# Two Helices Against a PIN-Family Protein: What the Interface Asks For

The target is a putative toxin component of a PIN-family toxin-antitoxin system from Thermoactinomyces, and the sequence shown may be one domain of it. The binder is a 70-residue miniprotein.

Target sequence: MPTDETLRIMIDSNVIISAVMGTKGAPGKLIKEVIQRGDHLLICPFILDEVRKVLTNRFQKSPHLQLIWERLSFFLPFDVLSHPTEEEISLLDIPPIRDENDLMILSTAIYHNVHVFVTGDKDYHTPEIKKKLNVMNPSEFYSLYILDRSLIRKAT

Starting binder sequence: MKEPKRDKSDDDNDDEAEMFELLVSMMKRLDRMMETDDDEEDAIELTVKDVDKLIEIRRRIIRFRREEED

Co-folded model of the target and the binder:
């Protein structure tokens, strides 16, 4: 298949939180670039919940700011992938993972055949997981994406 | 980034990127106000004006998508 097809890029909660609340511009530039090129930003319900919990806790002292933040959250540019069932997970032959939350994230990425999972979490950067899923840290992803986005698919 | 004249699909992506940039700037402004205990009323008024802008951009995106489906 041609390498110029729409990329399906799943991102973890820390990348999103850094983009919307951090002082550094790199995570925001990553997300903006993906949007401008028309590729798909993907998350799962667990990642969405993590983002919402962090942001809600940040603004909890001001009811007015919390209401504003809740309205702003509807503009986040992410498509939500459904989690696979236990039966579907059992068919994926996923490497052993102790954290059930990481299992749900990893299985969702594999089940939906995402082209890349972008995370700085070292727990996802093991040889066993990389056999099943194209995992990149944010700086690695951004550098390849800017250089030649067709390289993202080939890394699988 | 140099962008040539593009079709409706490219304009839709630019609108979404503009919406994201505005969203980020608004969230960072709200975050700064939480740290300083500044007057919330001024911050709310400024943010409401920016929310209206976000809504207008989103309506433009939805209109483009409906036209492409038709």
């Amino acid at each position: 298949m041609p390498t110029d097809e729409t990329l399906r890029i799943m991102i973890d909660s820390n990348v999103i939180i850094s983009a919307v609340m951090g002082t550094k511009g790199a995570p925001g530039k990553l997300i903006k670039e993906v949007i401008q090129r028309g590729d798909h930003l993907l998350i799962c319900p667990f990642i969405l919940d993590e983002v919402r919990k962090v942001l809600t806790n940040r603004f909890q002292k001001s009811p007015h700011l919390q209401l504003i933040w809740e309205r702003l959250s509807f503009f986040l540019p992410f498509d939500v992938l459904s989690h696979p069932t236990e039966e579907e997970i059992s068919l994926l032959d996923i490497p052993p993972i102790r954290d059930e939350n990481d299992l749900m994230i990893l299985s969702t990425a594999i089940y939906h055949n995402v082209h890349v999972f972008v995370t700085g979490d070292k727990d996802y950067h093991t040889p066993e997981i990389k056999k099943k899923l194209n995992v990149m840290n944010p700086s690695e992803f951004y550098s390849l994406y800017i250089l030649d986005r067709s390289l993202i698919r080939k890394a699988t | 980034m140099k962008e040539p004249k593009r079709d409706k699909s490219d304009d839709d992506n630019d609108d979404e990127a503009e919406m994201f940039e505005l969203l980020v700037s608004m969230m960072k402004r709200l975050d700064r106000m939480m740290e300083t205990d500044d007057d919330e009323e001024d911050a709310i008024e400024l943010t409401v004006k920016d929310v209206d802008k976000l809504i207008e951009i989103r309506r433009r995106i939805i209109r483009f998508r409906r036209e492409e489906e038709d």

## The site

The binder lays two helices against a largely greasy surface of the target. Helix 1 does most of the work. Near its start, Asn13 and Ala17 touch the target's Gln36, while Phe20 sits among Gly28, Ile31, Lys32, Ile35 and Pro77. Further along, Leu23, Met26, Met27 and Leu30 cover Val20, Phe59, Ile68, Trp69, Leu72, Phe75 and Leu76. Helix 2 adds Ile44, Thr47, Leu54 and Arg58 around the target's His64, Ile68 and Phe75.

Charge matters at the edges: binder Glu21 pairs with the target's Lys32, and binder Asp31 and Glu35 pair with its Arg58. The structures and the verdicts on binding below are all computed, not measured in a lab. Each step is compared with the current lead, which at first is the starting design.

## Helix 1 beside Met21 and Leu65

What if Asp31 to Glu, Met33 to Ile and Glu40 to Gln are made together? The set is predicted to be neutral, so the current lead stays. On helix 1, Glu31 keeps both the packing on the target's Met21 and the salt bridge with its Arg58, and Ile33 still rests on Leu65. Residue 40 is in a loop and has no steady contact before or after. The likely reason is that acid replaces acid and one nonpolar side chain replaces another.

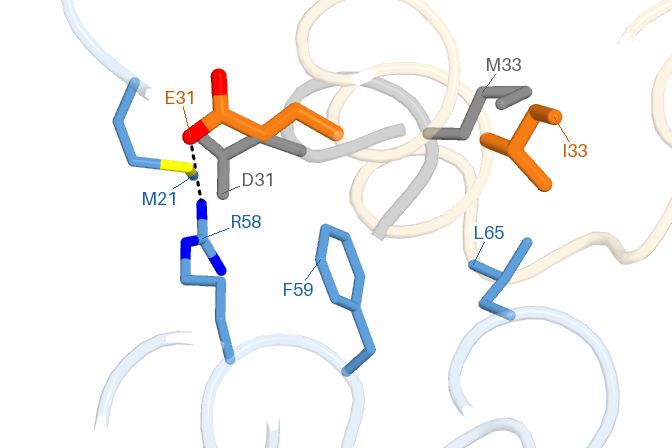
Asp31 to Glu and Met33 to Ile, with the old side chains in gray, the new ones in orange and the target's Met21, Arg58, Phe59 and Leu65 in blue. Dashes in these pictures mark polar contacts in a single prediction; the text goes by what most predictions agree on, which may be fewer bonds.

## From the Lys32 end to the middle of helix 1

What do Ala17 to Glu, Phe20 to Ile and Lys28 to Ala do as a set? They are predicted to be strongly deleterious, and the current lead is kept. Before the changes, Ala17 touches the target's Gln36, Phe20 fills the space around Ile31 and Ile35, and the Lys28 side chain hydrogen-bonds to the backbone of Gly22. The model finds no placement it trusts for the variant, so there are no new contacts to read. Losing the aromatic ring at 20 may contribute, but the three changes can't be separated.

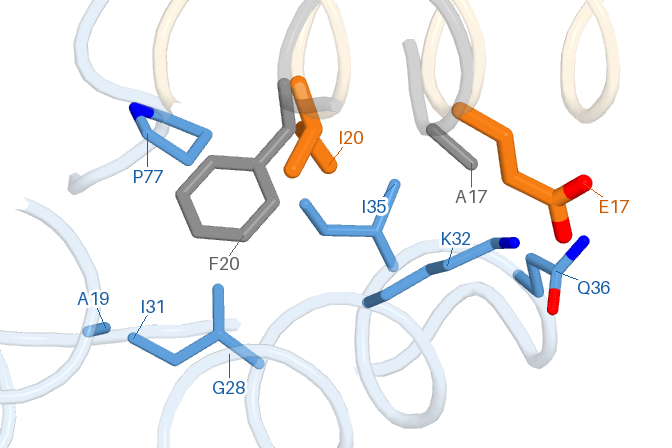
Phe20 to Ile and Ala17 to Glu, with the variant laid onto the earlier design's pose, near the target's Ala19, Gly28, Ile31, Lys32, Ile35, Gln36 and Pro77.

Can Phe20 to Val, Leu30 to Ile and Arg58 to His be accommodated? This set comes out far behind in the prediction, and the current lead stands. Leu30, in the middle of helix 1, packs on the target's Phe59 and Ile68; Arg58, on helix 2, packs on Phe75 and hydrogen-bonds to the backbone of Phe74. Again the variant has no reliable modelled position. Valine is much smaller than phenylalanine, which may leave the space at 20 poorly filled, though the other two changes could matter as much.

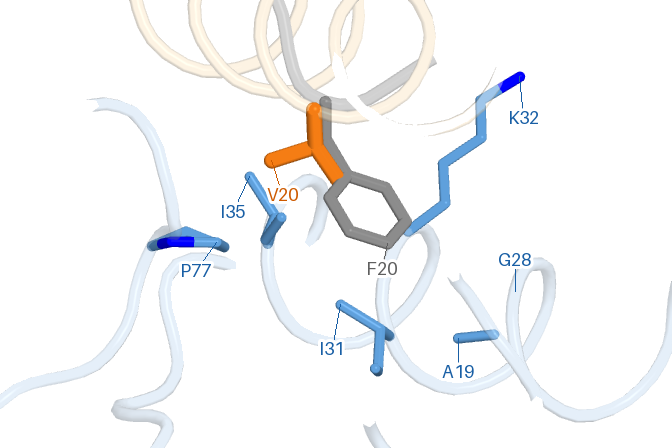
Phe20 to Val, with the variant laid onto the earlier design's pose, beside the target's Ala19, Gly28, Ile31, Lys32, Ile35 and Pro77.

Do larger or longer side chains help, with Ala17 to Phe, Leu23 to Phe and Leu54 to Met? Together they are predicted to be plainly deleterious, so none is carried forward. Yet the contacts grow: Phe17 adds the target's Lys32 and Ile35, Phe23 adds Val20 and Trp69, and Met54, on helix 2, adds Leu72. In exchange, binder Asn13 loses Gln36 and Glu21 loses its packing on Lys32. Perhaps the extra bulk disturbs these neighbors, but the contact list alone does not settle it.

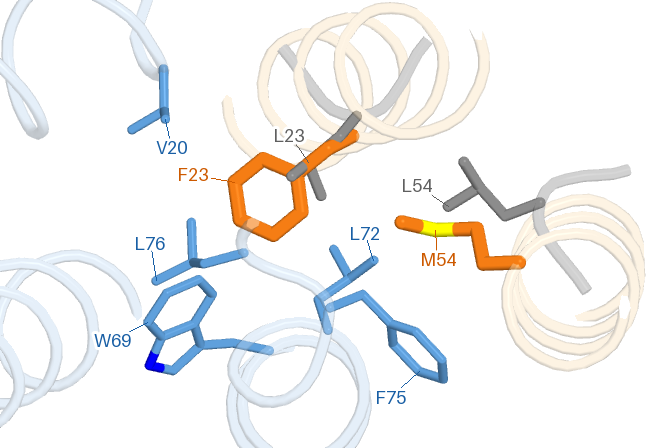
Leu23 to Phe and Leu54 to Met, shown with the target's Val20, Trp69, Leu72, Phe75 and Leu76.

What about Arg6 to Ala, Phe20 to His and Asp31 to Gly? The prediction puts this set far behind, and the current lead remains. Arg6 has no steady contact to lose. Phe20 has its whole greasy neighborhood at stake, and Asp31 has the target's Met21 and Arg58. The model is not confident where the variant sits. Histidine is aromatic but more polar than phenylalanine, a plausible handicap here, while glycine removes the side chain at 31 altogether; the result does not say which counts more.

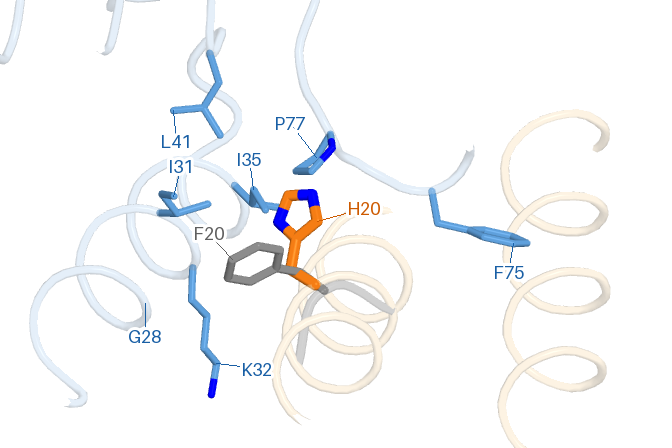
Phe20 to His, with the variant laid onto the earlier design's pose, near the target's Gly28, Ile31, Lys32, Ile35, Leu41, Phe75 and Pro77.

How does Met27 to Gln fare on its own? It is predicted to be strongly deleterious, and the current lead keeps its methionine. Met27 is in the middle of helix 1, against the target's Val20, Trp69 and Leu72. With glutamine there, no trustworthy pose emerges. Since nothing else changes, the loss belongs to this position: a polar amide is probably a poor match for such nonpolar surroundings.

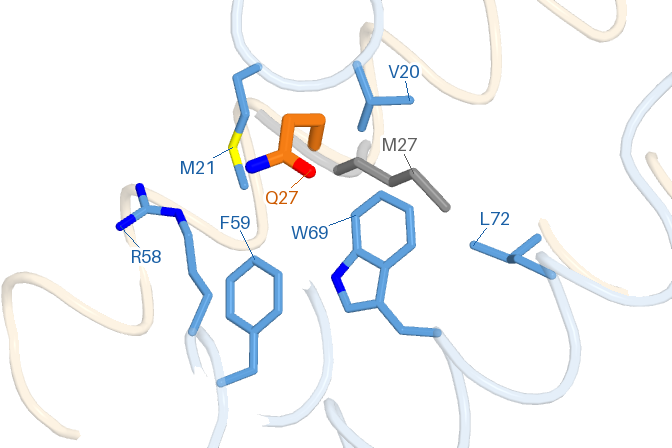
Met27 to Gln, with the target's Val20, Met21, Arg58, Phe59, Trp69 and Leu72.

## The Gln36 rim and the outer contacts

What follows from Ala17 to Met, Lys28 to Arg and Ile44 to Lys? The set is predicted to be neutral, and the current lead does not change. Met17 reaches the target's Lys32 and Ile35 as well as Gln36, though Asn13 and Glu21 each give up a packing contact nearby. Arg28 keeps the hydrogen bond to the backbone of Gly22, as expected of another long, positively charged side chain. On helix 2, Lys44 still packs on His64. Small gains and losses may simply cancel.

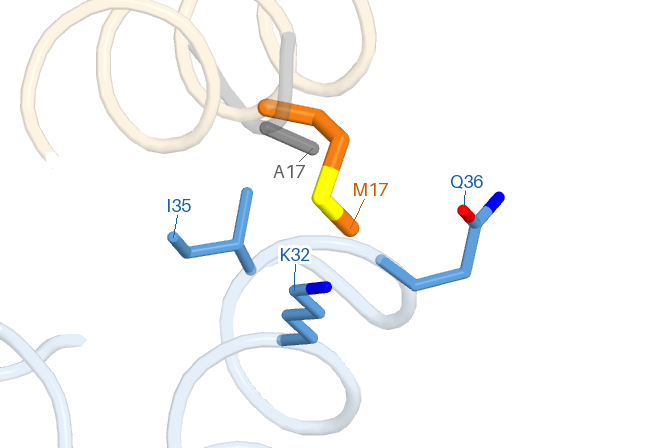
Ala17 to Met, beside the target's Lys32, Ile35 and Gln36.

And Glu16 to Lys, Lys28 to Ser and Arg58 to Tyr? These too come out level in the prediction, leaving the current lead in place. Residue 16 only grazes the target's Ile35 in either form. Ser28 is short and loses the hydrogen bond to Gly22, keeping just a glancing touch. Tyr58 gives up the hydrogen bond to the backbone of Phe74 but still packs on Phe75, perhaps because its ring suits a greasy neighbor. Neither hydrogen bond looks indispensable, at least in this combination.

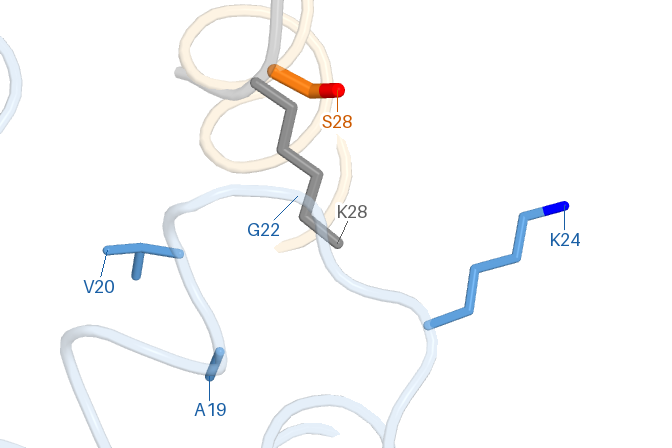
Lys28 to Ser, near the target's Ala19, Val20, Gly22 and Lys24.

## Asp31 and Phe20, one at a time

Does Asp31 to Val, made alone, alter the picture? It is predicted to be neutral, and the current lead keeps its aspartate. The salt bridge with the target's Arg58 disappears, but Val31 holds on to Met21 and adds Trp69. The new nonpolar contact may make up for the lost charge pair.

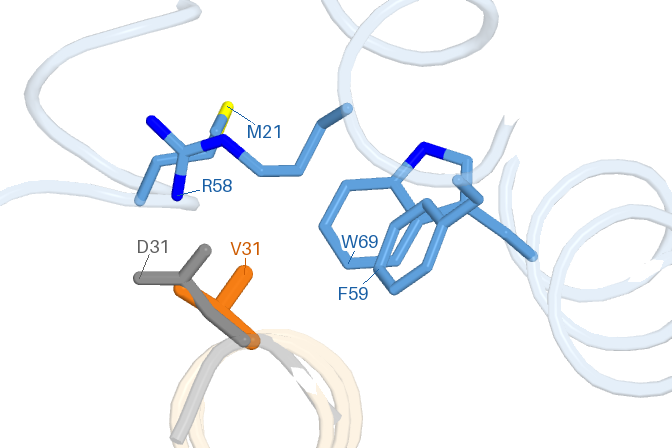
Asp31 to Val, with the target's Met21, Arg58, Phe59 and Trp69.

And Phe20 to Tyr, also alone? This is neutral in the prediction as well, so phenylalanine stays in the current lead. Tyr20 still packs on the target's Ile31, Lys32, Ile35 and Pro77, losing only Gly28. It keeps a large aromatic ring, which is probably why the swap is tolerated.

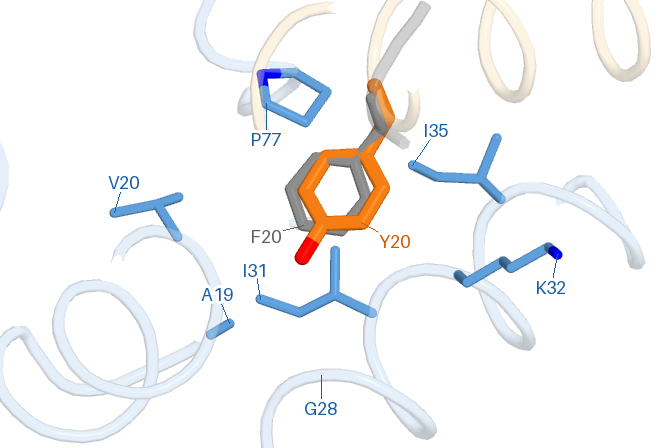
Phe20 to Tyr, among the target's Ala19, Val20, Gly28, Ile31, Lys32, Ile35 and Pro77.

## Helix 2 beside Ile68, and the loose tail

What does Val48 to Tyr do? It is predicted to be plainly beneficial and is carried forward, making a new current lead. Val48 is on helix 2 and has no steady contact with the target, whereas Tyr48 packs on Ile68. The likely explanation is size: the larger side chain reaches a nonpolar surface that valine leaves alone.

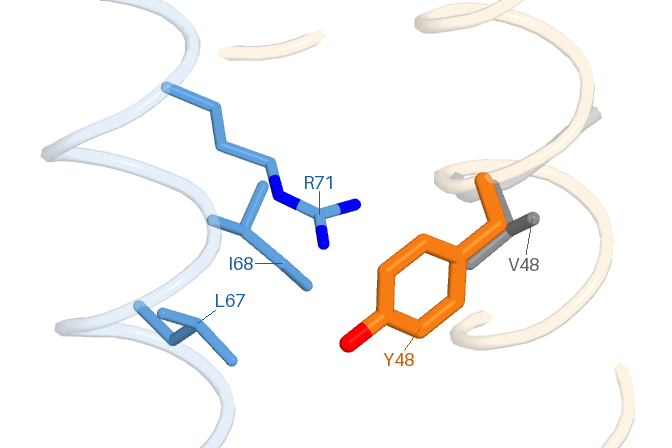
Val48 to Tyr, with the target's Leu67, Ile68 and Arg71.

Does Lys2 to Thr, out in the tail, make a difference? The prediction calls it neutral, and the current lead keeps lysine. Residue 2 lies in a loop before helix 1 and has no steady contact in either form, so little is at stake there.

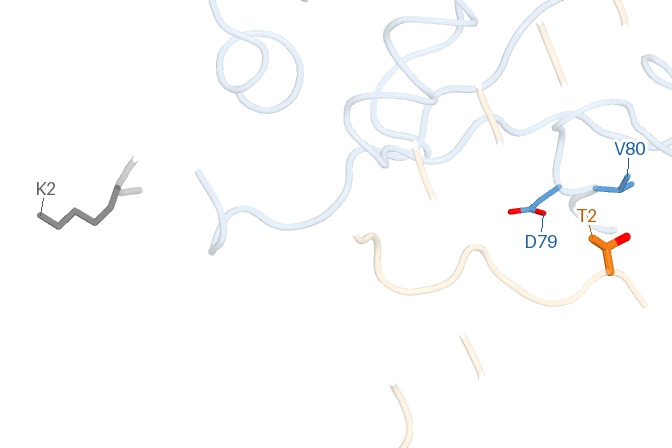
Lys2 to Thr, with the old binder laid onto the new pose, near the target's Asp79 and Val80.

## Around Phe59, Lys61 and Leu65

What happens with Met26 to Val, Met34 to Asn and Val51 to Ile? The set is predicted to be strongly beneficial, and all three join the current lead. On helix 1, Val26 keeps its packing on the target's Leu72. Asn34 still packs on Phe59 and Leu65, its side chain gains a hydrogen bond to the backbone of Arg58, and the binder's own backbone at 34 bonds to Lys61. On helix 2, Ile51 packs on Leu72, which valine only brushed. Elsewhere, Leu30 also reaches Leu72 and Tyr48 hydrogen-bonds to His64. A polar side chain at 34 plausibly suits the mixed surroundings, but the gain belongs to the set and can't be divided.

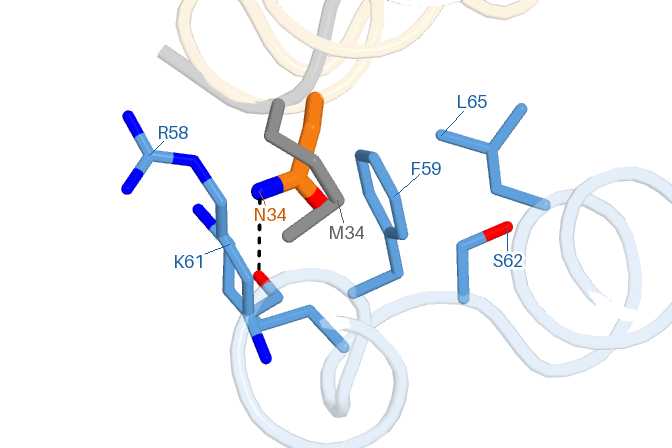
Met34 to Asn, beside the target's Arg58, Phe59, Lys61, Ser62 and Leu65.

How do Ser9 to Gln, Val24 to Leu and Met33 to Val do against this lead? They come out far behind in the prediction, and the current lead holds. Residue 9 makes no steady contact either way, and Leu24 still packs on the target's Val20. Val33, however, no longer touches Leu65, and Met27 loses Met21 and Phe59. The shorter side chain at 33 is a natural suspect, though this set can't prove it.

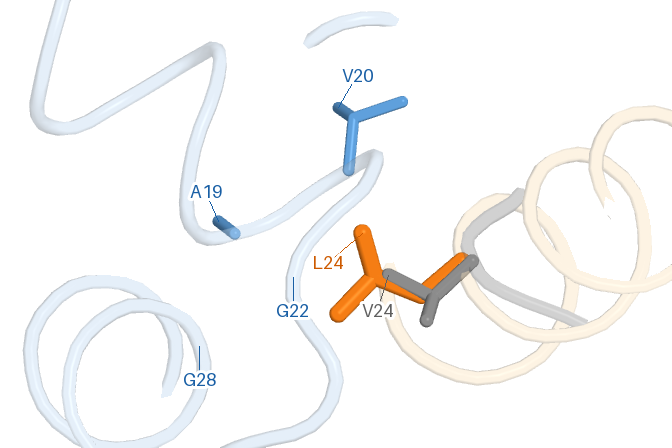
Val24 to Leu, near the target's Ala19, Val20, Gly22 and Gly28.

What, then, does Met33 to Val do by itself? It is predicted to be plainly deleterious, so methionine stays in the current lead. The contact with the target's Leu65 is lost again, and Val24 lets go of Val20. Glu35 gains a salt bridge with Arg58, but this does not rescue the design. Valine is probably too short to reach Leu65. The loss is smaller than for the preceding set, so the valine need not explain all of that result.

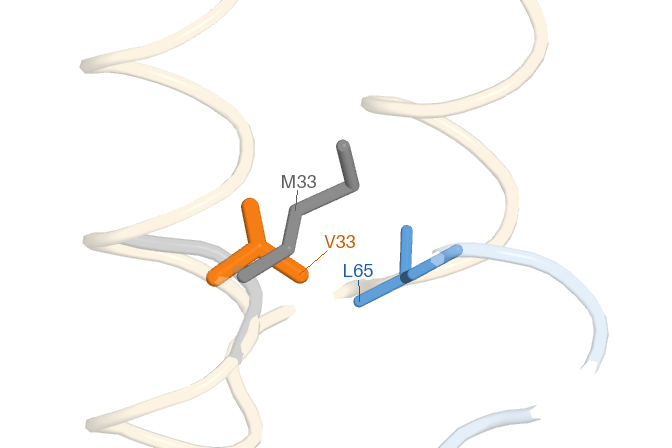
Met33 to Val, with the target's Leu65.

## The outer turns, Glu35 and the Leu30 pocket

Can Asn13 to Leu, Glu21 to Phe and Thr47 to Gln replace the polar contacts and the small threonine? The set is predicted to be strongly deleterious, and the current lead is unchanged. Leu13 loses the hydrogen bond to the backbone of the target's Gln36 and packs on Gly38 instead. Phe21 no longer meets Lys32, with which glutamate forms a salt bridge, and Gln47 loses Ile68. Removing a negative charge facing a lysine is a likely cost, but all three positions lose something.

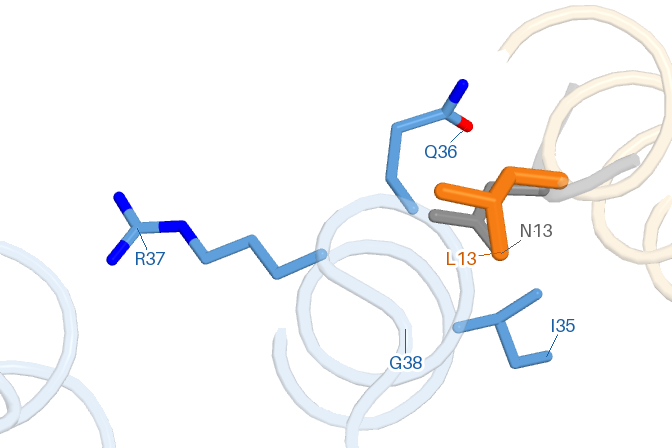
Asn13 to Leu, beside the target's Ile35, Gln36, Arg37 and Gly38.

Is Glu35 to Asp any different? It is neutral in the prediction, and glutamate remains in the current lead. In this lead, residue 35, near the end of helix 1, has no steady contact with the target, and aspartate finds none either. The charge is the same, which fits the quiet result.

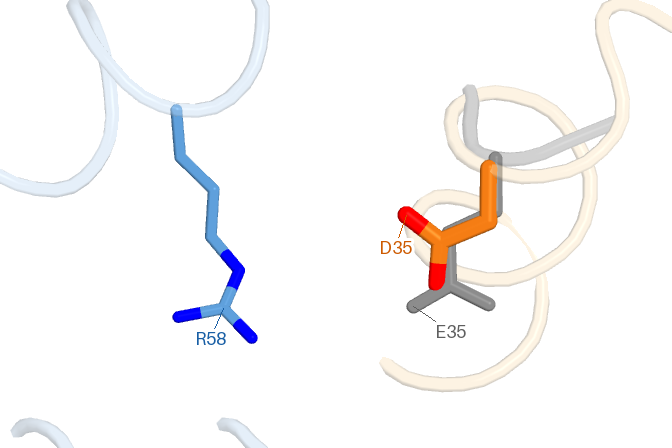
Glu35 to Asp, near the target's Arg58.

What of Val24 to Ser, Leu30 to Val and Arg58 to Glu? This set comes out far behind in the prediction, and the current lead stands. Ser24 trades its packing on the target's Val20 for a hydrogen bond to that residue's backbone. Val30 keeps Phe59 and picks up Leu65 but loses Ile68, Trp69 and Leu72. Glu58 still packs on Phe75 without the hydrogen bond to Phe74. The smaller side chain at 30 probably covers less of the greasy surface, but the blame is shared among three changes.

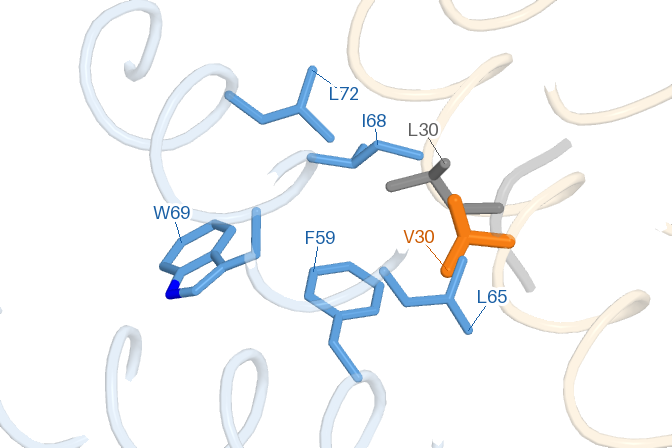
Leu30 to Val, among the target's Phe59, Leu65, Ile68, Trp69 and Leu72.

And Lys5 to Gly, Leu30 to Asp and Arg58 to Ile? The prediction is again strongly deleterious, and the current lead is kept. Lys5, in the loop before helix 1, has no steady contact to lose. Leu30 sits against the target's Phe59, Ile68, Trp69 and Leu72, where a negative charge is probably unwelcome. The model offers no dependable pose, so the separate effects stay hidden.

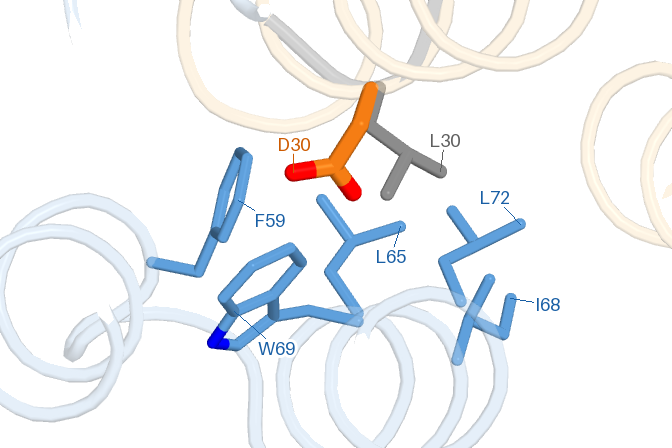
Leu30 to Asp, with the variant laid onto the earlier design's pose, near the target's Phe59, Leu65, Ile68, Trp69 and Leu72.

## The final design

The best design overall is the lead carrying Val26, Asn34, Tyr48 and Ile51. It is predicted to bind far better than the starting design, with a confidently modelled interface.

Final binder sequence: MKEPKRDKSDDDNDDEAEMFELLVSVMKRLDRMNETDDDEEDAIELTYKDIDKLIEIRRRIIRFRREEED

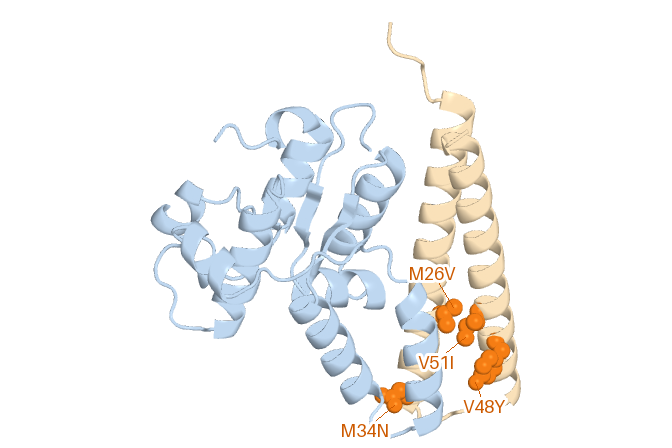
The whole final complex, with the target in pale blue, the binder in pale orange and the side chains that differ from the start as orange spheres.

## What this target wants from a binder

The predictions favor a nonpolar core along helix 1. Position 27 gives the clearest lesson: methionine suits the target's Val20, Trp69 and Leu72, and glutamine alone is enough to spoil the design. Position 33 wants reach toward Leu65. Valine alone falls short, while isoleucine passes in a neutral set on the starting design. Leucine looks best at 30, since isoleucine, valine and aspartate all appear in losing sets, though never alone.

Position 20 favors a large aromatic side chain. Phenylalanine and tyrosine do equally well, while isoleucine, valine and histidine appear only in failed combinations. On helix 2, tyrosine at 48 earns its place by itself, next to the target's Ile68. Valine at 26, asparagine at 34 and isoleucine at 51 are favored as a group, their individual shares unknown.

Around the edges, the advice is softer. Keeping Asn13 by Gln36, Glu21 by Lys32 and Thr47 by Ile68 is prudent, because replacing all three together is costly. Position 31 is forgiving: valine does as well as aspartate, so its salt bridge with Arg58 seems optional. Lysine 28 can become arginine or serine within neutral sets, and arginine 58 can become tyrosine in one, though histidine, glutamate and isoleucine at 58 all come in losing company.

What to avoid, then, is a polar side chain at 27, a short one at 33 and, more tentatively, lost bulk at 20 or 30. Extra contacts are no guarantee either: the set with phenylalanine at 17 and 23 gains several and still falls behind in the prediction.